Interviewer: The target is an ACT domain-containing protein from a Gemmatimonadota bacterium.

Target sequence: MSVPMAYALSLHVDQDLLALGRAIGELRRRNLKVSAITLGPGADAGQARLTVIVDADEGTVEMAMRKLLKVSGVRGAMRELQ

Starting minibinder: SELEEAKYFLTTILSKFGVDLSILESVIDKMMAEVAKMDPEEVKRNGALILKKVMEEAKRKQEAAQ

Here is the predicted structure of the unmutated complex.
């Protein structure tokens, strides 16, 4: 059983309120506590960069990232180096 | 639903700015009623502007209440 830690995730999501909602909803459904959230412009037109800090164990975070990549409108998910 | 998830996203991002709860609910409910009238392409086109408008209105009302 891993100890929960803070992980920074960088998500590239369509600039679409519904897609952003789906991304955050996936984190909620997996019980990832979001302690910080930032929304900024994405690398490509029509995309946004959603940066979140989540408090969870590593296994939960990795599973969530795999599922996030399957969410409609989520184009990328990366764990930032801390 | 997708609208409920969108509302949750707005609630989450605004709560991190320390906006008072009653102001936050008022601004978000108003915006969600407007979003419910839009088709998906309008929401896509205006997603960032919708968020900016909501954040600005929430800050304006918070400042007026102080």

Designer: Every structure and every effect on binding described here is computed, not measured.

Interviewer: The first step changes the binder's Glu5 to Asp. In helix 1, Glu5 rests against the target's Gly21 and Gly25 and forms a salt bridge with its Arg29. What is the expected outcome?

Designer: Probably much improved binding, so Asp5 enters the running best. It keeps the salt bridge and the Gly21 contact but leaves Gly25. Glycines let a neighbouring helix come close, and a shorter acid may suit that spacing while still reaching the arginine.

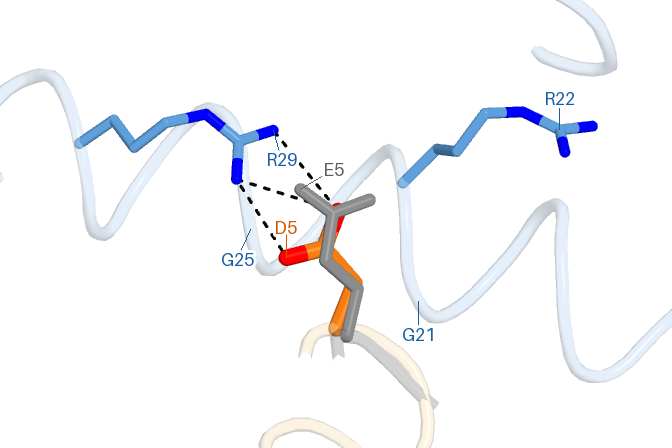
Glu5 to Asp near target Gly21, Arg22, Gly25 and Arg29, with the old side chain gray, the new one orange and the target's residues blue. Throughout, dashed lines are the polar contacts of just the one model drawn; the description keeps to bonds found in a majority of the models.

Interviewer: The binder's Tyr8 lies against the target's Ile24 and Arg28. Would Tyr8 to Glu be preferred over the running best?

Designer: No, neither is predicted to bind better, so Tyr8 stays. Glutamate keeps both contacts and adds a salt bridge to Arg28, while the binder's Lys44 loses the target's Asp16. The charge pair may only compensate for the missing ring.

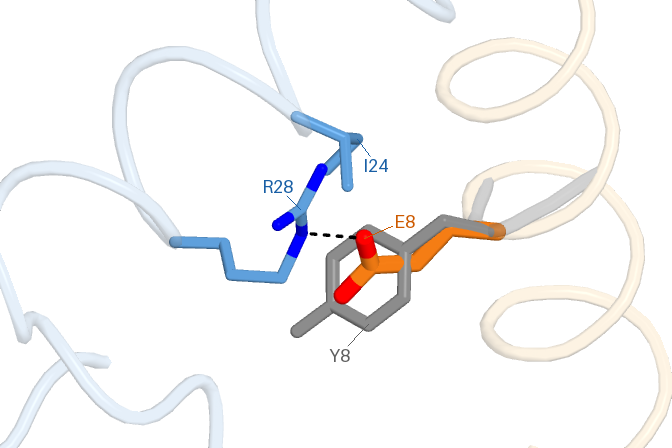
Tyr8 to Glu beside target Ile24 and Arg28.

Interviewer: In the binder's helix 3, Ala48 touches Gln15 in a target loop. Does Ala48 to Ser make a stronger binder?

Designer: No, an equivalent one in the predictions, and Ala48 remains. Serine touches the same glutamine, and its hydroxyl apparently adds nothing useful.

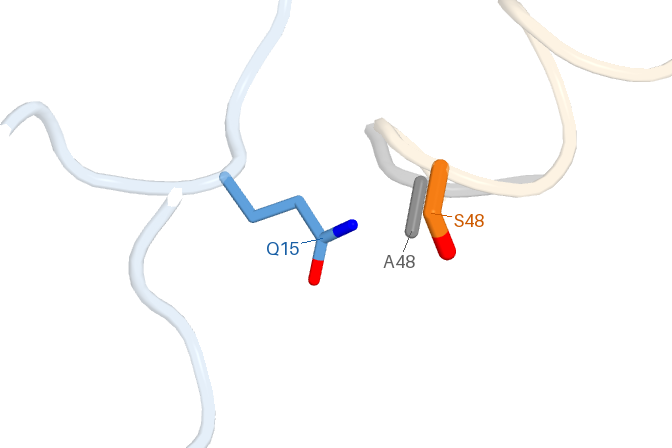
Ala48 to Ser beside target Gln15.

Interviewer: The binder's Ile13, in helix 1, meets Ile37 and Leu39 on a target strand. Describe the change in predicted affinity from Ile13 to Leu.

Designer: It rises sharply, and Leu13 is carried forward. Leucine keeps both partners. The binder's Phe9 also gains the target's Leu50, its Leu51 gains target Leu20, and its Lys16 hydrogen-bonds to the backbone of target Ile37. Leucine branches farther from the backbone and favors helices more than isoleucine, which may let the whole face settle better.

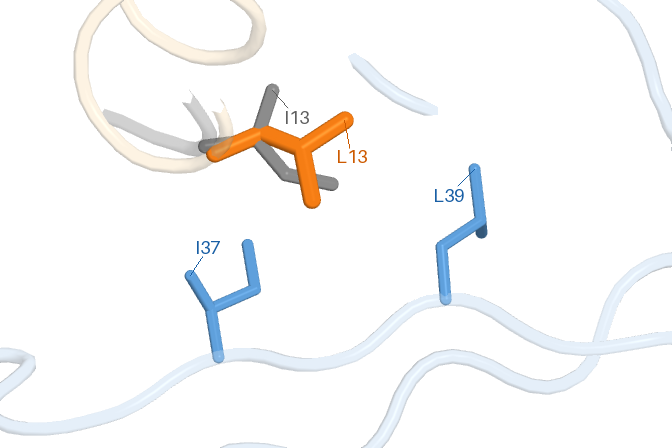
Ile13 to Leu beside target Ile37 and Leu39.

Interviewer: The binder's Phe9 now sits among the target's Leu17, Leu20, Ile24, Ile37 and Leu50. Is Phe9 to Met worse at binding than the running best?

Designer: Yes, far worse by prediction, so Phe9 stays. Methionine misses Leu17 and Leu50. The binder also loses its Lys16 hydrogen bond and the contact of its Val35 with Leu17, and new contacts from its Glu2 and Asp5 don't compensate. A flexible chain probably fills this hydrophobic pocket less well than a broad ring.

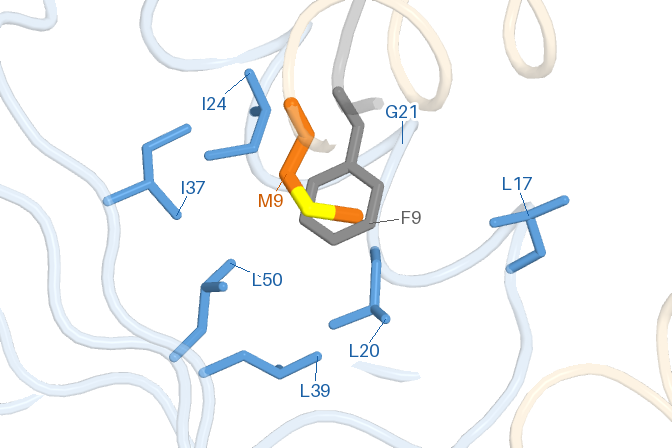
Phe9 to Met among target Leu17, Leu20, Gly21, Ile24, Ile37, Leu39 and Leu50.

Interviewer: In that same pocket, what outcome is expected for Phe9 to Ser?

Designer: Probably greatly diminished binding, and the mutation is dropped. The variant cannot be placed reliably on the target. Serine would presumably leave a cavity and put a hydroxyl among nonpolar side chains.

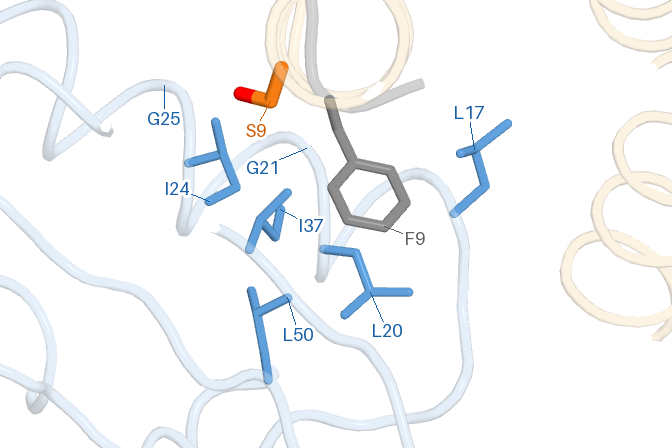
Phe9 to Ser, with the variant laid onto the earlier pose, among target Leu17, Leu20, Gly21, Ile24, Gly25, Ile37 and Leu50.

Interviewer: Next door, the binder's Leu10 touches the target's Leu17. Would Leu10 to Tyr be preferred for engaging the target?

Designer: No, the running best is predicted to bind far better and keeps Leu10. No dependable arrangement emerges with tyrosine. Its bulky ring might crowd Leu17 or disturb the binder's own helices.

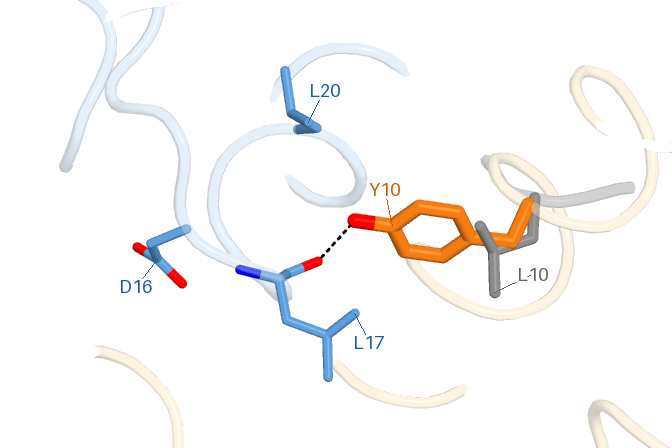
Leu10 to Tyr near target Asp16, Leu17 and Leu20.

Interviewer: The binder's Val43, in helix 3, contacts the target's Leu18. Is the Val43 to Ile variant stronger?

Designer: No, it is modelled as equivalent, so valine stays. Isoleucine still meets Leu18, which the binder's Glu2 now reaches too, but the Lys16 hydrogen bond disappears. The extra carbon seems tolerated without much benefit.

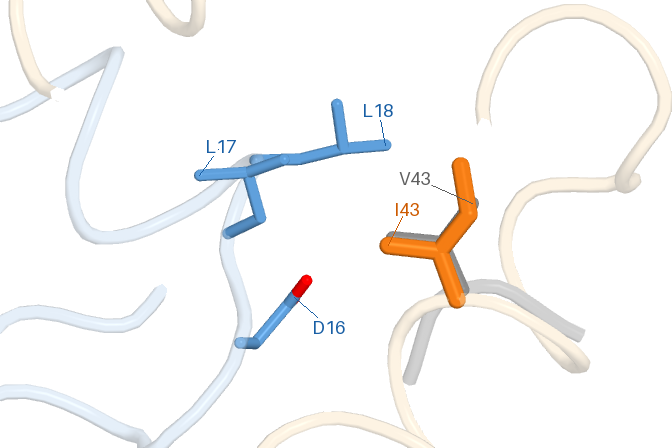
Val43 to Ile near target Asp16, Leu17 and Leu18.

Interviewer: A turn along helix 3, the binder's Gly47 only grazes the target's Gln15 and Asp16. How does predicted affinity change with Gly47 to Thr?

Designer: It rises, and Thr47 joins the running best. Threonine sits against Gln15, Asp16 and Leu17 and hydrogen-bonds to the backbone of Leu17. The binder's Val43 gains Leu17 as well, although its Leu51 leaves target Leu20 and Leu39. Threonine probably fills a gap while offering a hydroxyl where the target's loop enters its helix.

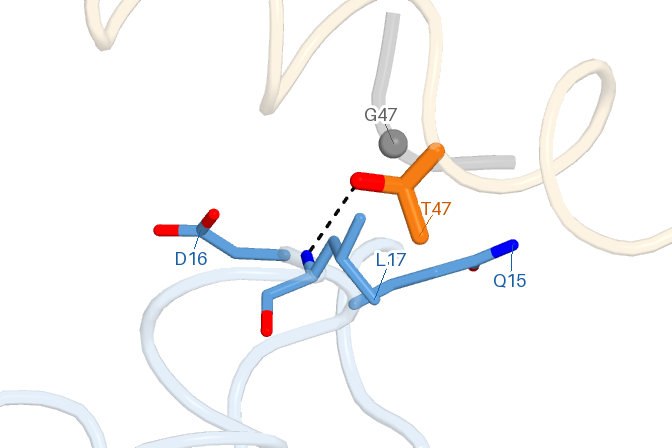
Gly47 to Thr beside target Gln15, Asp16 and Leu17.

Interviewer: With Thr47 holding those contacts and that hydrogen bond, is Thr47 to Arg worse at binding?

Designer: Yes, it is predicted to be much worse, so Thr47 stays. The binder sits differently, and arginine makes no consistent contact with the target. Despite the acidic Asp16 nearby, such a long side chain probably does not fit.

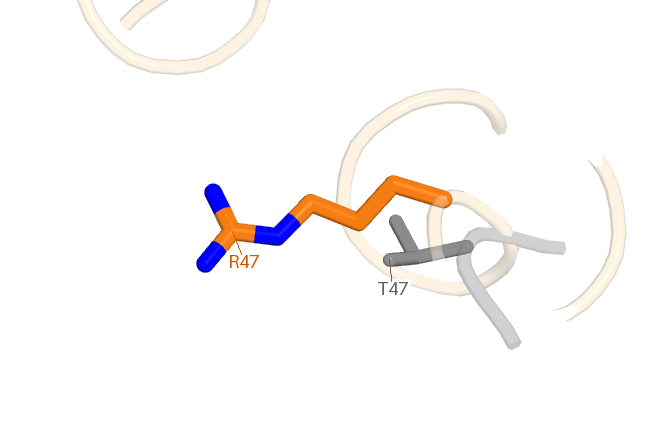
Thr47 to Arg, with the old binder laid onto the new pose and no target residue close enough to be drawn.

Interviewer: At the same site, against target Gln15, Asp16 and Leu17, what do you expect from Thr47 to Asn?

Designer: Probably much weaker binding, and threonine is retained. The variant's placement is uncertain. Asparagine can form hydrogen bonds, but its amide may have the wrong geometry for this one.

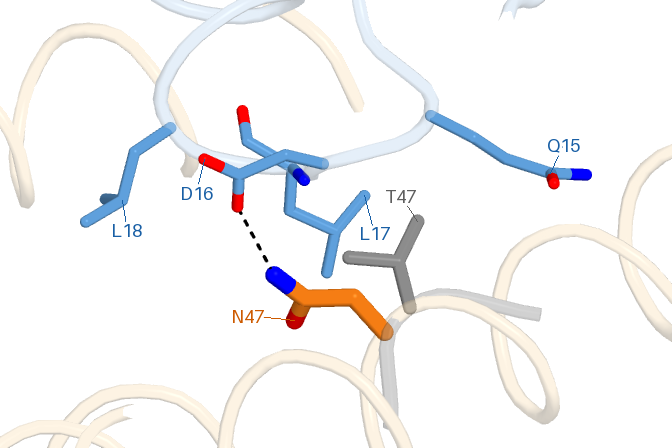
Thr47 to Asn near target Gln15, Asp16, Leu17 and Leu18.

Interviewer: The binder's Lys44, also in helix 3, rests on the target's Asp16. Would Lys44 to Leu be preferred?

Designer: No, the predictions favor neither, and Lys44 remains. Leucine still touches Asp16, while the binder's Val43 loses target Leu17. The lysine has no modelled salt bridge, which may explain why its charge is dispensable.

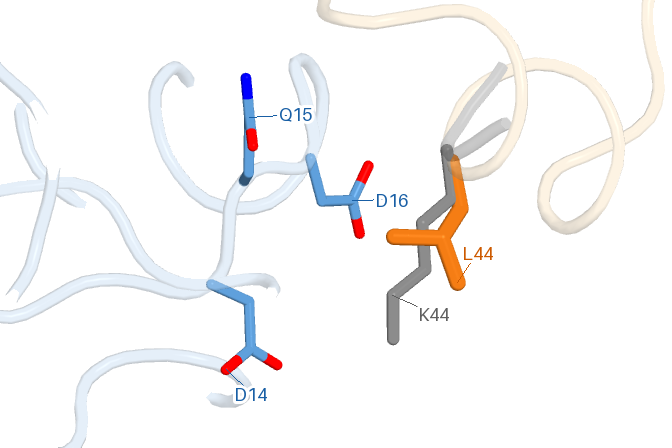
Lys44 to Leu near target Asp14, Gln15 and Asp16.

Interviewer: Back in helix 1, the binder's Ala6 touches the target's Leu17. Does Ala6 to Val give a stronger binder?

Designer: No, their computed binding is about equal, so Ala6 stays. Valine reaches both Leu17 and Leu18, but the binder's Phe9, Leu10 and Leu13 lose target Leu50, Leu17 and Leu39 respectively. The added bulk may gain contact locally while nudging the helix away elsewhere.

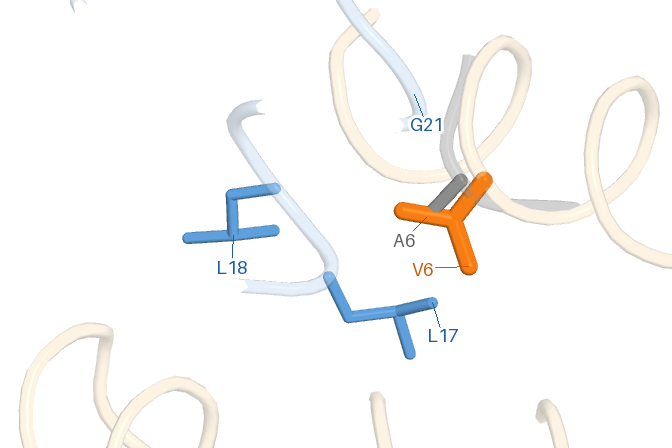
Ala6 to Val near target Leu17, Leu18 and Gly21.

Interviewer: Return to the binder's Thr47, hydrogen-bonded to the target's Leu17 backbone. Describe the change in predicted affinity from Thr47 to Gln.

Designer: It falls, so the mutation is not kept. Glutamine touches Gln15, Asp16 and Leu17 but lacks the hydrogen bond. The binder's Phe9 also loses target Leu50, and its Thr12 loses target Val34. Alongside arginine and asparagine, this suggests that threonine's compact shape and hydroxyl matter, although the contacts don't explain why glutamine suffers less than asparagine.

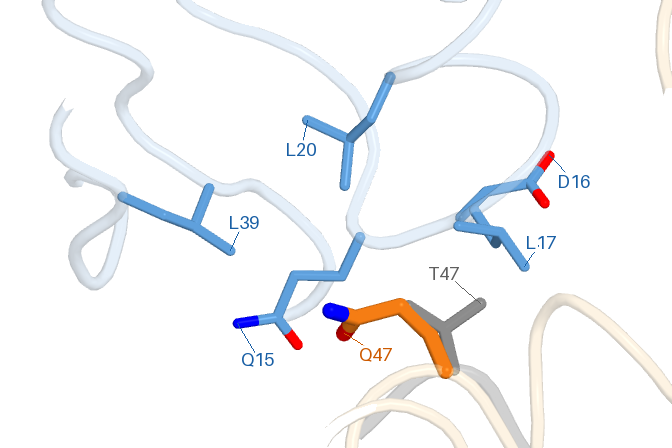
Thr47 to Gln near target Gln15, Asp16, Leu17, Leu20 and Leu39.

Interviewer: The binder's Ala48 now just brushes the target's Gln15. Is Ala48 to Phe worse than the running best?

Designer: No, they're comparable in the predictions, and alanine stays. The ring lies against Gln15 without apparent benefit. Since serine is also neutral, this is probably a roomy edge of the interface.

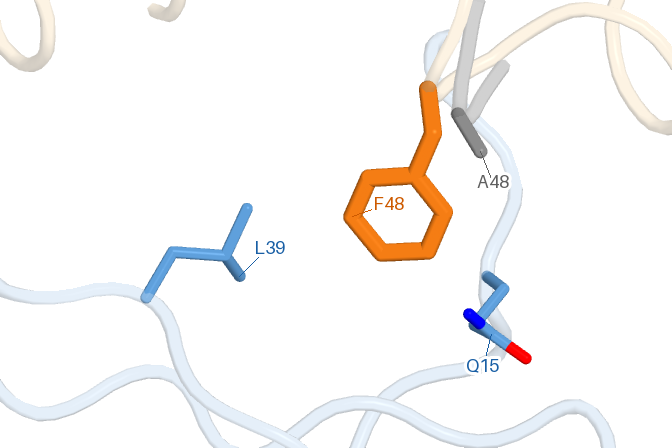
Ala48 to Phe near target Gln15 and Leu39.

Interviewer: What is the expected outcome of Ala6 to Glu, where the binder's alanine meets the target's Leu17?

Designer: Probably a severe loss of binding, so Ala6 remains. There is no trustworthy model of this complex. A spot that accepts alanine or valine plausibly resists a longer, charged side chain pressed against leucine.

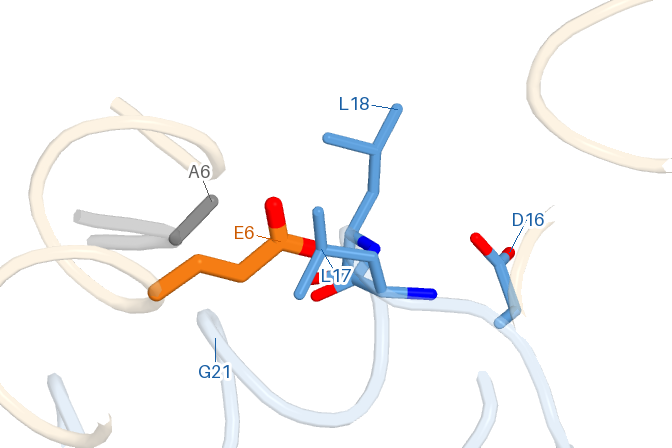
Ala6 to Glu, with the variant laid onto the earlier pose, near target Asp16, Leu17, Leu18 and Gly21.

Interviewer: The binder's Phe9 still occupies the target's hydrophobic pocket. Would Phe9 to Ala be preferred?

Designer: No, the running best is expected to bind better and keeps Phe9. Alanine reaches only target Ile24. The binder's Leu13 gains Ile24 and its Glu2 gains Leu18, while its Thr12 loses Val34 and its Val43 loses Leu17. Every replacement tried here points to the ring's value, but the contacts don't explain why alanine costs less than methionine.

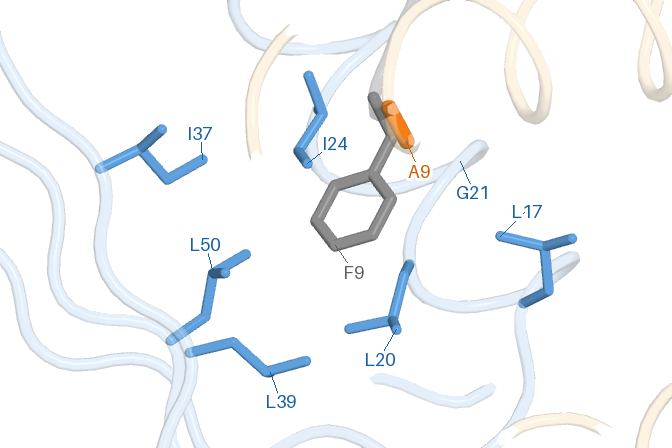
Phe9 to Ala among target Leu17, Leu20, Gly21, Ile24, Ile37, Leu39 and Leu50.

Interviewer: The binder's Glu4, in helix 1, has no lasting contact with the target. Is the Glu4 to Lys variant stronger?

Designer: No, it is predicted to be equivalent, and Glu4 stays. Lysine finds no regular partner either, so the position probably faces solvent.

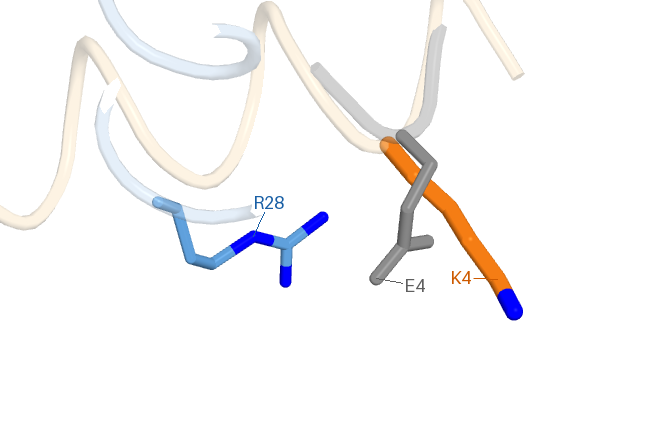
Glu4 to Lys near target Arg28.

Interviewer: Which design is best overall?

Designer: The one combining Glu5 to Asp, Ile13 to Leu and Gly47 to Thr. It is predicted to bind far better than the start, with a confidently modelled interface.

Final sequence: SELEDAKYFLTTLLSKFGVDLSILESVIDKMMAEVAKMDPEEVKRNTALILKKVMEEAKRKQEAAQ

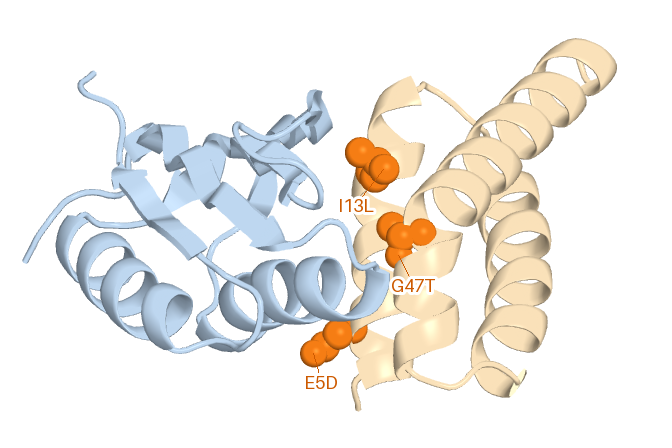
The whole final complex, with the target pale blue, the binder pale orange and the side chains that differ from the start as orange spheres.

Interviewer: What does this target want from a binder?

Designer: The predictions favor a closely fitted hydrophobic centre. On the binder, that means phenylalanine at 9 for the pocket between the target's helix and strands, and leucine at 13 against target Ile37 and Leu39. The target's Leu17 is surrounded by the binder's Ala6, Phe9, Leu10, Val35, Val43, Thr47 and Ile50.

Around that centre, they favor a short acid at binder position 5 for target Arg29 and threonine at 47 for the Leu17 backbone. The binder's Glu2 also pairs with target Arg22, though no step tests it. Positions 4, 8, 43, 44 and 48 tolerate the mutations tried without gaining from them.

The predictions argue against giving up the ring at 9, putting tyrosine at 10 or glutamate at 6, and replacing Thr47 with a larger polar residue.